# An antibody Fv against a cupin domain protein

The surface covered by this antibody Fv lies across several short strands and adjoining loops of a cupin domain protein from Paenibacillaceae. It combines small residues, which leave the backbone accessible, with leucines and charged side chains.

Target sequence: MPRFDEWHASGPGIERKIFPPGETIMSMMAKLRAGAVGAAHSHPHEQLTFVVSGRLRLEMNGALSVAEAGEQFVIPGGAVHEVTALADTVVVETFTPLRADLLATIADDE

Starting Fv: VH: QVQLVQSGAEVKKPGASVKVSCKAFGYTFTYHQMHWVRQAPGQGLEWVGWIIPDVGITNYAQKFQGRVTMTRDTSISTAYMELSRLRSDDTAVYYCARLIGSINAFDIWGQGTMVTVSS VL: DIQMTQSPSSVSASVGDRVTIACRASESLYKWLNWYQQRPGKAPQLLIYAASNLQSGVPSRFSGSGSGTDFTLTINSLQPEDFATYYCQQAGYVDATFGGGTKLEIK

Computed backbone of the complex, before any changes:
């Protein structure tokens, strides 16, 4: 089971590291190999996706847009979105409110 | 209907090049990766590489590095695969296949293009 | 490089039989393995994605299972139209690698 602050596989060519959450906001990192796809989905949470390195393409609202290192997408709550890494890419993703579904995947401290 | 239609069969001599086309119908061509897969007669499936059509970025299997070039023309929704310095063991059916990123699988395949390399 | 080992390479079975095909990866794929059916003279068709999810339109007699390195395709109550070659394909990485195939012959 995943632990906070550790890298775990989360999809084809994708690893993520979930950080311990704040009271109302949380972040994680993701590493995406070139060509990896973050599958189309939605959630009620507002999301920021900041590109630390690489190039990320976003498909949202019938349009494609690209973020390079140092740039960021804003993904409104409820928006269906899909991302593709155009190079080996590292992002920080931030959510509010807390992603209870992601936190439920974290192993208890035992 | 969503489909991929490939160019017709080719007969080539060793040392030549071949360029196979794959035209997409019924979906937004630039939204999905296009992969190429070949199959020698009586043999299994072999992955050749992919292209991301809207930006033209490619990735090739190591075996084909330096001999394969994948391109596209987004104005006509067409992907291309060119294989150079052909040899007899390049004789195969070449397929294009659409990757559906939500399931990471090839849901639609072209009909295949037979490329025969013989002296 | 991920090696995909598929067994058996061929199998003969009768209509109504249960057939099991195995696929093993040299590295863990978690659940990211796909199965394709290829009928003679035709392009491959997707059967199962992510180890166990049936593609739309695929009969329920097909099922997939497994995770990590070991995966299985099962055909229950084999039908005459199931004469084909079956391929596993790793989808855990951005390159794709196929198993060697299993040719299913119906007696």
């Amino acid at each position: 089971m995943p632990r906070f602050d550790e890298w775990h596989a989360s999809g084809p060519g994708i690893e993520r590291k979930i950080f311990p959450p704040g009271e109302t906001i949380m972040s994680m990192m993701a590493k995406l190999r070139a060509g990896a796809v973050g599958a189309a989905h939605s959630h009620p949470h507002e999301q920021l996706t900041f590109v630390v390195s690489g190039r990320l393409r976003l498909e949202m609202n019938g349009a494609l847009s690209v973020a390079e290192a140092g740039e960021q997408f804003v993904i409104p709550g409820g928006a269906v979105h899909e991302v593709t890494a155009l190079a080996d890419t590292v992002v920080v993703e931030t959510f509010t409110p807390l992603r209870a579904d992601l936190l439920a995947t974290i192993a208890d401290d035992e | 209907q969503v489909q991929l239609v490939q160019s017709g069969a080719e007969v080539k001599k060793p040392g030549a090049s071949v360029k196979v086309s794959c035209k997409a119908f019924g979906y937004t061509f630039t939204y999905h990766q296009m992969h190429w897969v070949r199959q020698a007669p009586g043999q299994g499936l072999e992955w050749v590489g992919w292209i991301i059509p809207d930006v033209g970025i490619t990735n090739y299997a190591q075996k084909f590095q330096g001999r394969v070039t994948m391109t596209r023309d987004t104005s006509i929704s067409t992907a291309y695969m060119e294989l150079s310095r052909l040899r007899s063991d390049d004789t195969a059916v070449y397929y294009c296949a659409r990757l559906i990123g939500s399931i990471n699988a090839f849901d639609i395949w072209g009909q295949g293009t037979m490329v025969t390399v013989s002296s | 490089d991920i090696q995909m080992t598929q067994s058996p390479s061929s199998v003969s079975a009768s209509v109504g039989d249960r057939v099991t095909i195995a696929c093993r990866a040299s590295e863990s794929l978690y659940k990211w393995l796909n199965w394709y059916q290829q009928r003679p003279g035709k392009a491959p068709q997707l059967l199962i994605y992510a180890a166990s999810n049936l593609q739309s339109g695929v009969p329920s007699r097909f099922s997939g299972s497994g995770s990590g390195t070991d995966f299985t395709l099962t055909i229950n109550s084999l039908q005459p139209e199931d004469f084909a070659t079956y391929y596993c394909q790793q989808a855990g990485y951005v390159d794709a690698t196929f198993g060697g195939g299993t040719k299913l012959e119906i007696k």

Binder residues are marked HC (heavy chain) or LC (light chain) and numbered sequentially along each chain. All structures and effects described here were predicted by a structural model and have not been verified by measurement.

In the starting complex, CDR-H1 lay against target R57, E59, G62 and L64 and hydrogen-bonded to the backbone of target G35. CDR-H2 covered target A34, G35, R57, L64 and L86. CDR-H3 and the light chain met the target's G11–P12–G13 segment, and CDR-L3 also reached target G35 and A36. Each variant was compared with its parent sequence, the best design at that point.

## HC S102G

HC S102G yielded a binder predicted to grip the target far more firmly than the starting sequence did. In CDR-H3, the serine had only grazed target A39 and E82, and the glycine lay just as lightly against target P12, V37 and A39. These contacts did not explain the gain, which may have reflected a backbone shape more accessible to glycine. The swap was carried forward.

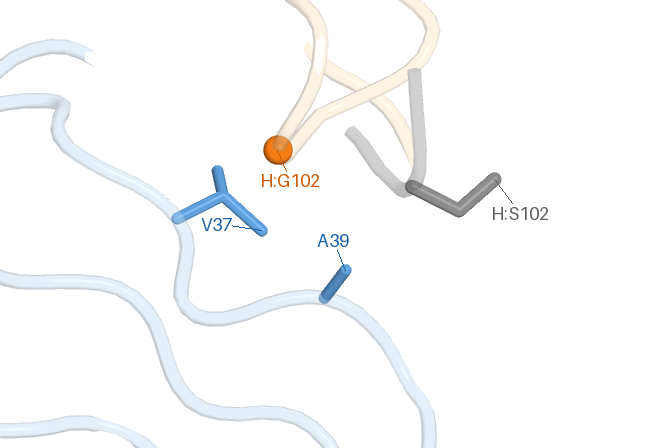
HC S102G near target V37 and A39, with the old binder laid onto the new pose, the old side chain in gray, the new residue in orange and the target's residues in blue. Each close-up shows one of several predicted models, with close polar atoms joined by dashes; the text goes by what most predictions agree on, which may be fewer bonds.

## HC Y31R

The predicted effect of HC Y31R on binding was strongly unfavorable. The CDR-H1 tyrosine had rested against target E59 and L64 and hydrogen-bonded to the backbone of target G62, whereas the variant could not be placed reliably. The nearby glutamate apparently did not make a positive charge an adequate substitute for the ring.

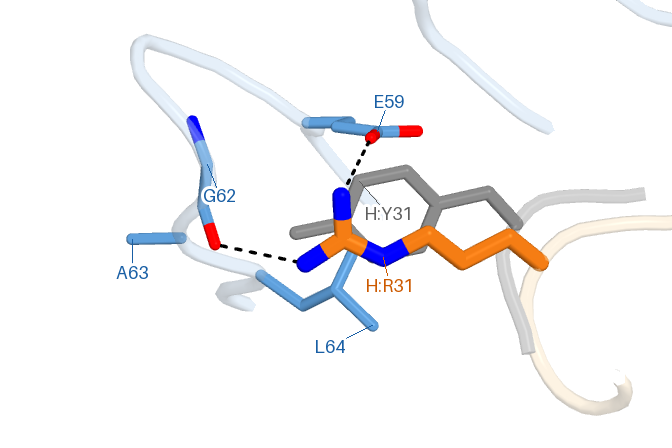
HC Y31R with target E59, G62, A63 and L64.

## LC W32Y/G92P

Introduced into the parent sequence, LC W32Y/G92P impaired modelled binding. In CDR-L1, tyrosine kept the tryptophan's packing against target G11 and P12 and added a hydrogen bond to the G11 backbone. In CDR-L3, proline, which lacks an amide hydrogen, lost the glycine's backbone bond to target G13. Neighboring residues gained contact with target A9 and P12, but LC V94 left target A36. The lost bond was a plausible cost, although neither swap was tested alone.

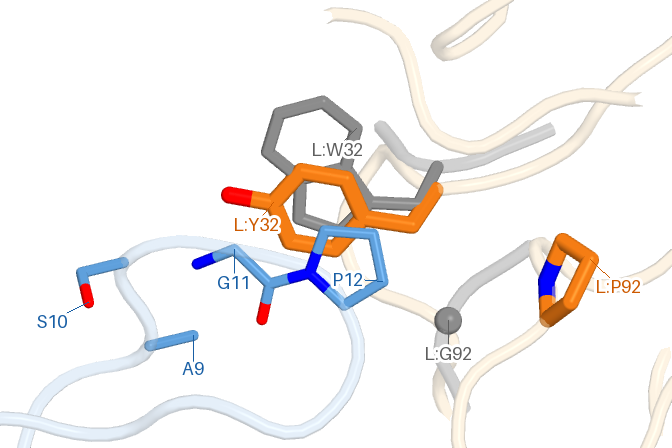
LC W32Y/G92P with target A9, S10, G11 and P12.

## HC N104Q/LC A91V

Benchmarked against the parent sequence, HC N104Q/LC A91V ranked far lower for predicted binding. HC N104 in CDR-H3 had leaned on target P12, which LC A91 in CDR-L3 just brushed. With both enlarged, no dependable complex emerged, perhaps because space around the proline was limited.

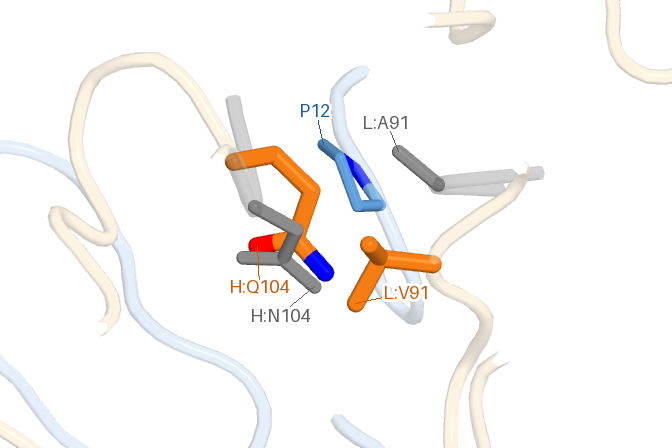
HC N104Q/LC A91V around target P12, with the variant laid onto the earlier design's pose.

## HC I57V

With HC I57V swapped in, the Fv ended up a much stronger predicted binder. The CDR-H2 isoleucine had packed against target L86, while valine, shorter by a carbon, only skimmed target R55 and L86. Reduced contact did not itself account for the improvement, though the smaller side chain may have let the loop settle better. This variant became the parent sequence.

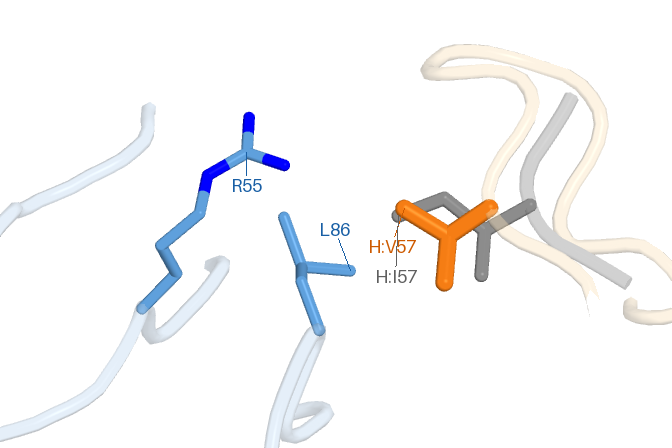
HC I57V with target R55 and L86.

## HC Y31L/V55I

The binder bearing HC Y31L/V55I was expected to stick far worse than the parent sequence. Leucine offered neither the ring nor the hydroxyl that tyrosine had presented to target E59, G62 and L64, and isoleucine added bulk where HC V55 in CDR-H2 had met target L86. The variant had no convincing placement, and either swap could have been responsible.

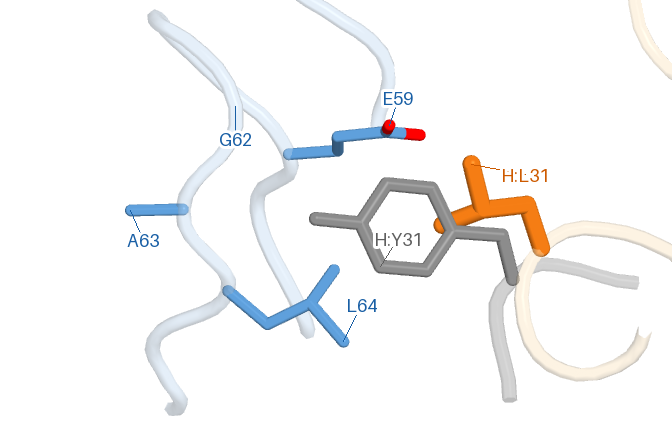
HC Y31L with target E59, G62, A63 and L64.

## LC W32Y/Y93D

LC W32Y/Y93D gave a binder computed to hold the target more firmly than the parent sequence did. LC Y32 covered target G11 and P12, where the parent's tryptophan had covered only P12. In CDR-L3, a tyrosine that scarcely reached target P12 and G13 gave way to an aspartate that formed a salt bridge with target R33. Charge pairing was a likely contributor, but its share was not isolated. Both swaps were retained.

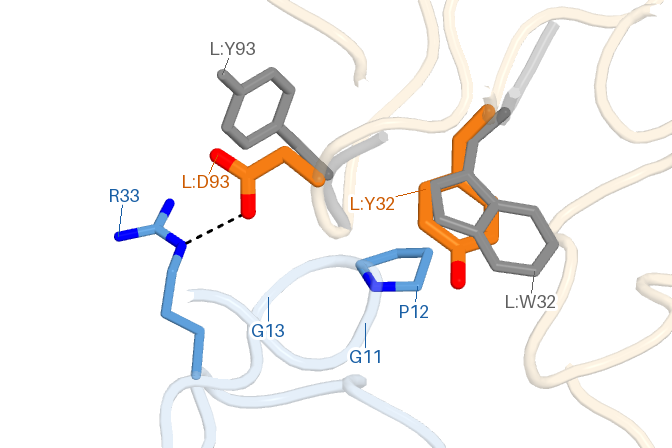
LC W32Y/Y93D with target G11, P12, G13 and R33.

## HC D54S/LC V94I

In the model, HC D54S/LC V94I was highly unfavorable for binding. Serine in CDR-H2 reduced the salt bridge with target R57 to a hydrogen bond and gave up packing against target R57 and L64. Isoleucine in CDR-L3 kept the valine's contacts with target R33 and A36 but lost G35. Also lost were the parent's hydrogen bond from HC Y31 to the target A63 backbone and the packing of LC D93 against target R33. The penalty could not be divided between the swaps.

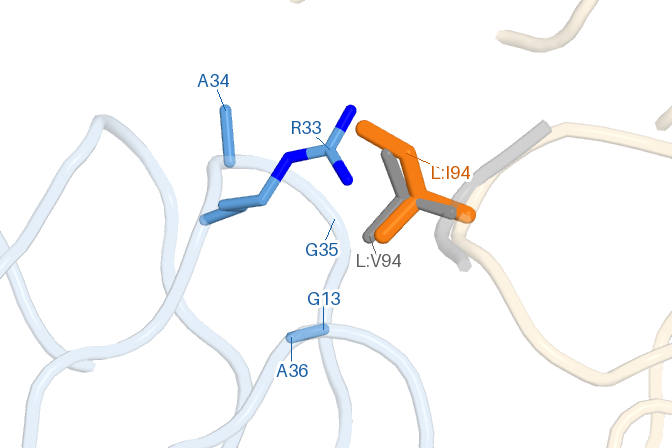
LC V94I with target G13, R33, A34, G35 and A36.

## HC W50N/LC V94E

Swapped into the parent sequence, HC W50N/LC V94E severely impaired predicted binding. HC W50 in CDR-H2 had covered target A34 and G35, and LC V94 had covered target R33, G35 and A36. No reliable bound arrangement was found with the polar replacements, suggesting that this stretch preferred nonpolar cover from at least one of these positions.

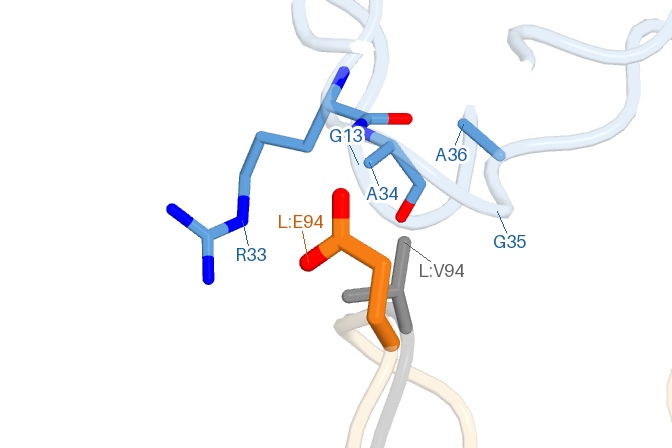
LC V94E near target G13 and R33 through A36, with the variant laid onto the earlier design's pose.

## LC Y32N/V94F

Set against the parent sequence, LC Y32N/V94F ranked much lower for computed binding. It removed the ring lying over target G11 and P12 and introduced another where valine had fitted against target R33, G35 and A36. The variant's position was uncertain, so lost packing and crowding both remained possible causes.

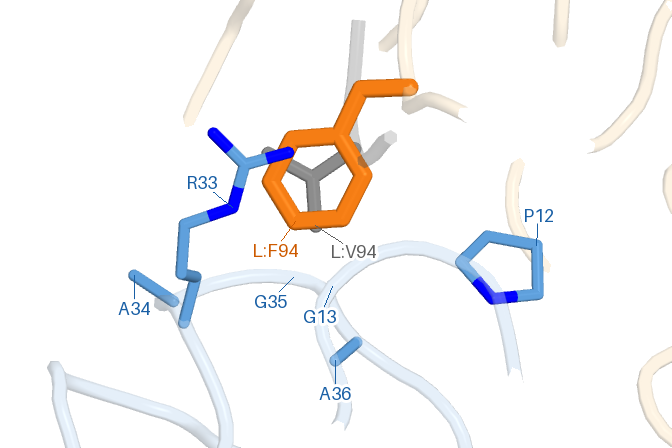
LC V94F with target P12, G13 and R33 through A36.

## HC I52T

Swapping in HC I52T left a far weaker predicted binder. Threonine in CDR-H2 still contacted target L86, as isoleucine had, while HC V57 gained packing against target L86 and LC V94 against target A34. The contacts therefore did not explain the loss. A hydroxyl may simply have been a poor neighbor for the leucine.

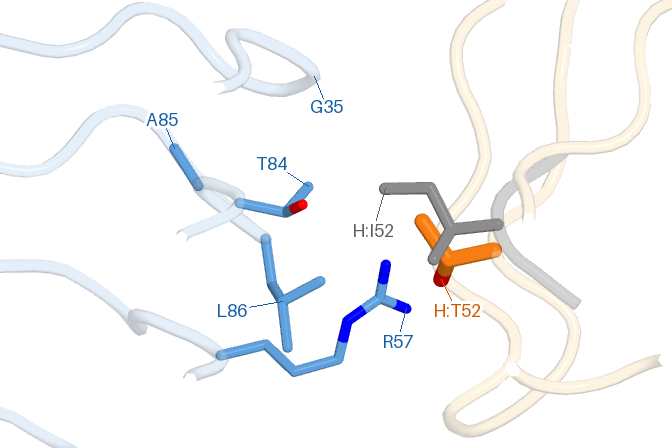
HC I52T with target G35, R57, T84, A85 and L86.

## HC G102W

The binder carrying HC G102W was predicted to adhere less well than the parent sequence. Where glycine had made only glancing contacts, tryptophan lay against target A39 and formed a backbone hydrogen bond to target E82. However, HC Y31 lost its bond to target A63, and LC D93 its packing against target R33. The local gains may have shifted the Fv's overall seating.

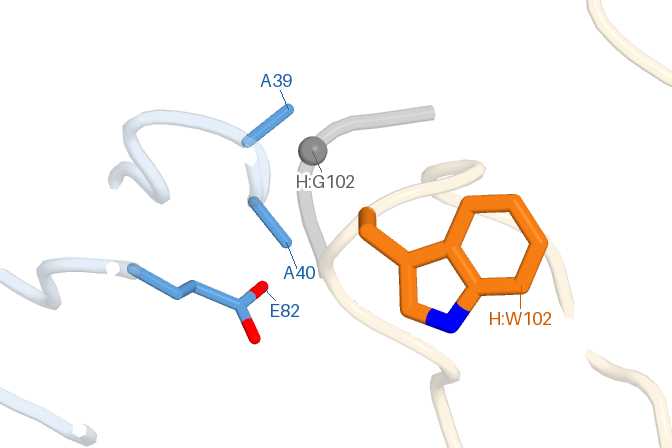
HC G102W near target A39, A40 and E82, with the old binder laid onto the new pose.

## HC G101N

HC G101N produced a binder with a looser modelled grip than the parent sequence. This CDR-H3 glycine had hardly met target V37 and A39, whereas asparagine contacted target V37 and hydrogen-bonded to target E82. Meanwhile, HC Y31 exchanged its bond to target A63 for one to target R57. The added contacts perhaps failed to repay the loss of glycine's backbone freedom.

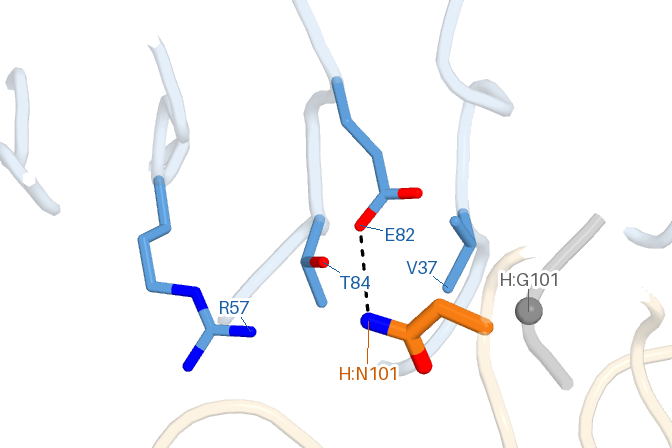
HC G101N with target V37, R57, E82 and T84.

## LC V94Y

The computed effect of LC V94Y was sharply unfavorable for binding. Valine had nestled against target R33, G35 and A36, but the tyrosine variant could not be positioned with confidence. This single swap suggested that the site had little room for a ring, consistent with the earlier variant containing phenylalanine.

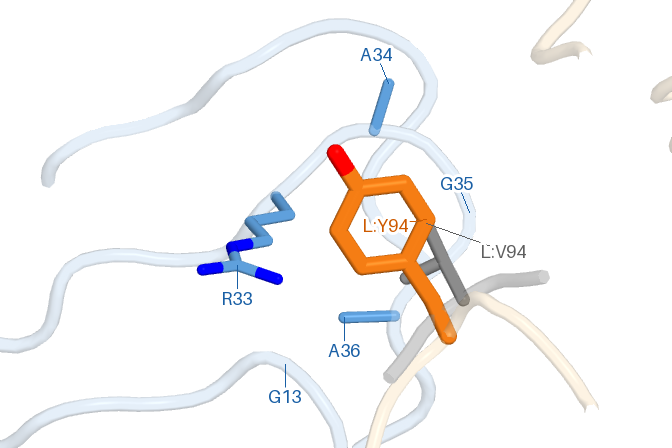
LC V94Y with target G13 and R33 through A36.

## HC G101A

Placed in the parent sequence, HC G101A greatly weakened predicted binding. The added methyl group turned a marginal contact with target V37 into packing, while LC D93 lost its packing against target R33. So large a penalty for so small an addition pointed to loop conformation more than to bulk, since the larger asparagine had cost less.

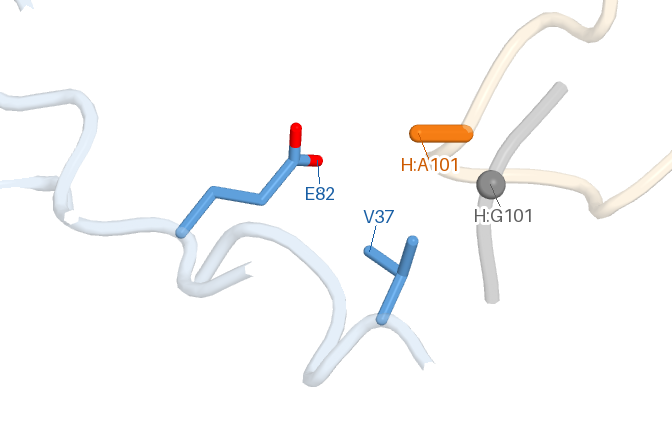
HC G101A with target V37 and E82.

## LC G92L

Compared with the parent sequence, LC G92L ranked about equally for predicted binding. The parent's glycine lay only loosely against target P12 and G13, and leucine made a backbone-to-backbone hydrogen bond with G13. LC Y30 gained contact with target A9, but packing was lost between LC D93 and target R33, and between LC V94 and target R33 and A36. Gains and losses appeared to cancel, and glycine was kept.

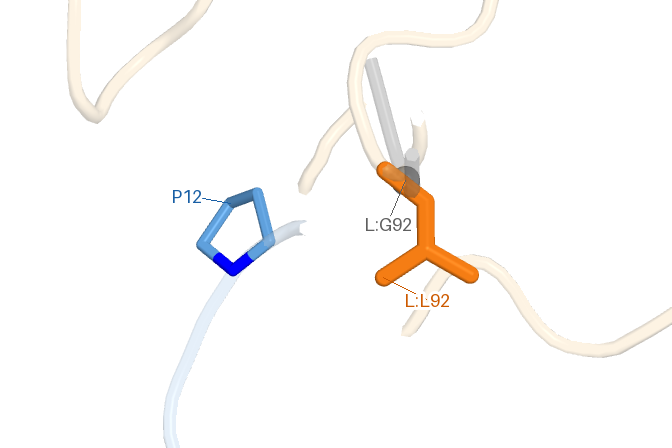
LC G92L with target P12.

## HC I52E

With HC I52E in place, the Fv became a much weaker binder in the model. Glutamate preserved the contact with target L86 and added a salt bridge to target R57. Yet HC D54 lost its packing against target L64, HC Y31 its bond to target A63, and LC D93 its packing against target R33. As with threonine, a polar group seemed ill suited to this position, even with a charged partner available.

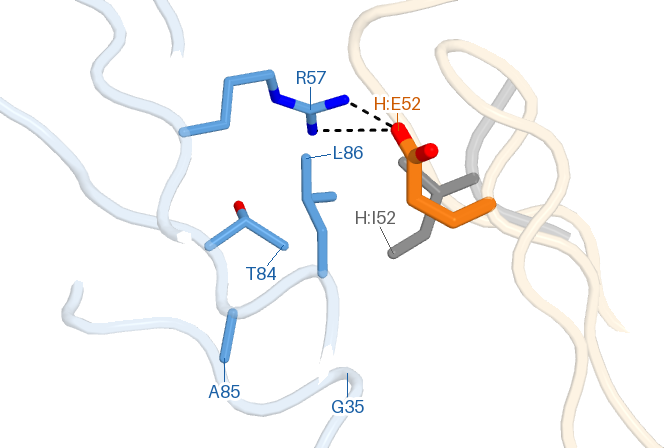
HC I52E with target G35, R57, T84, A85 and L86.

## HC G101R

The binder bearing HC G101R was predicted to stick much worse than the parent sequence. Unlike glycine, arginine reached target E59 and E82 and formed salt bridges with them, but HC Y31 lost its bond to target A63 and HC D54 its contact with target L64. Nonpolar, polar and charged replacements had all fared worse here, which suggested that the loop depended on glycine itself.

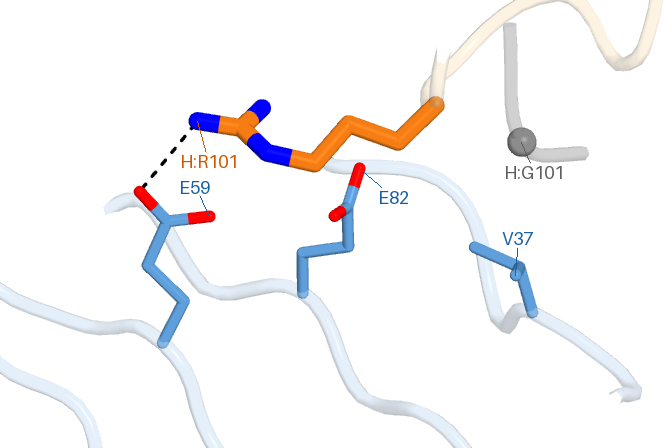
HC G101R with target V37, E59 and E82.

## The resulting design and the target's preferences

The best design combined HC I57V/S102G with LC W32Y/Y93D and was predicted to bind far better than the starting Fv, with a confidently modelled interface.

Final sequence: VH: QVQLVQSGAEVKKPGASVKVSCKAFGYTFTYHQMHWVRQAPGQGLEWVGWIIPDVGVTNYAQKFQGRVTMTRDTSISTAYMELSRLRSDDTAVYYCARLIGGINAFDIWGQGTMVTVSS VL: DIQMTQSPSSVSASVGDRVTIACRASESLYKYLNWYQQRPGKAPQLLIYAASNLQSGVPSRFSGSGSGTDFTLTINSLQPEDFATYYCQQAGDVDATFGGGTKLEIK

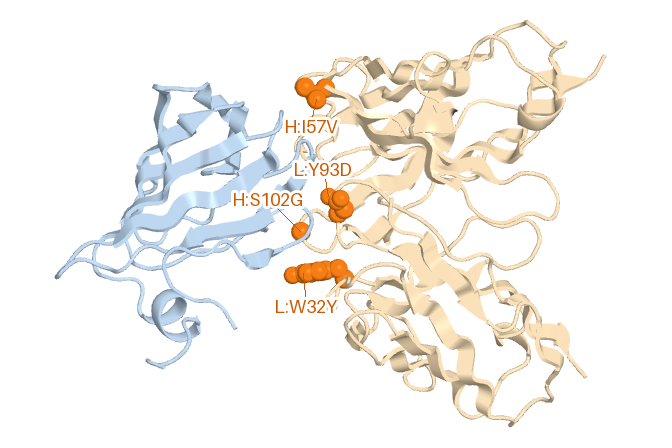
The whole final complex, with the target in pale blue, the binder in pale orange and the side chains that differ from the start as orange spheres.

The predictions favored nonpolar cover for the target's small residues and leucines. Aromatic side chains served at HC 31 against target E59 and L64, at HC 50 against target A34 and G35, and at LC 32 against target G11 and P12. Aliphatic HC I52 and V55 suited target L86, with valine preferred to isoleucine at nearby HC 57, while compact LC V94 fitted target R33, G35 and A36.

The favored polar contacts paired aspartates at HC 54 and LC 93 with target R57 and R33, respectively. Hydrogen bonds further joined HC T30 to target R57, HC Y31 to the backbone of target G62 and A63, and HC Q33 to that of target G35.

In CDR-H3, the predictions favored glycine at HC 101 and 102, whereas LC 92 in CDR-L3 tolerated leucine. They argued against polar residues at HC 52, arginine at HC 31 and aromatic bulk at LC 94. They also discouraged adding a local hydrogen bond or salt bridge at the expense of established contacts elsewhere on the target.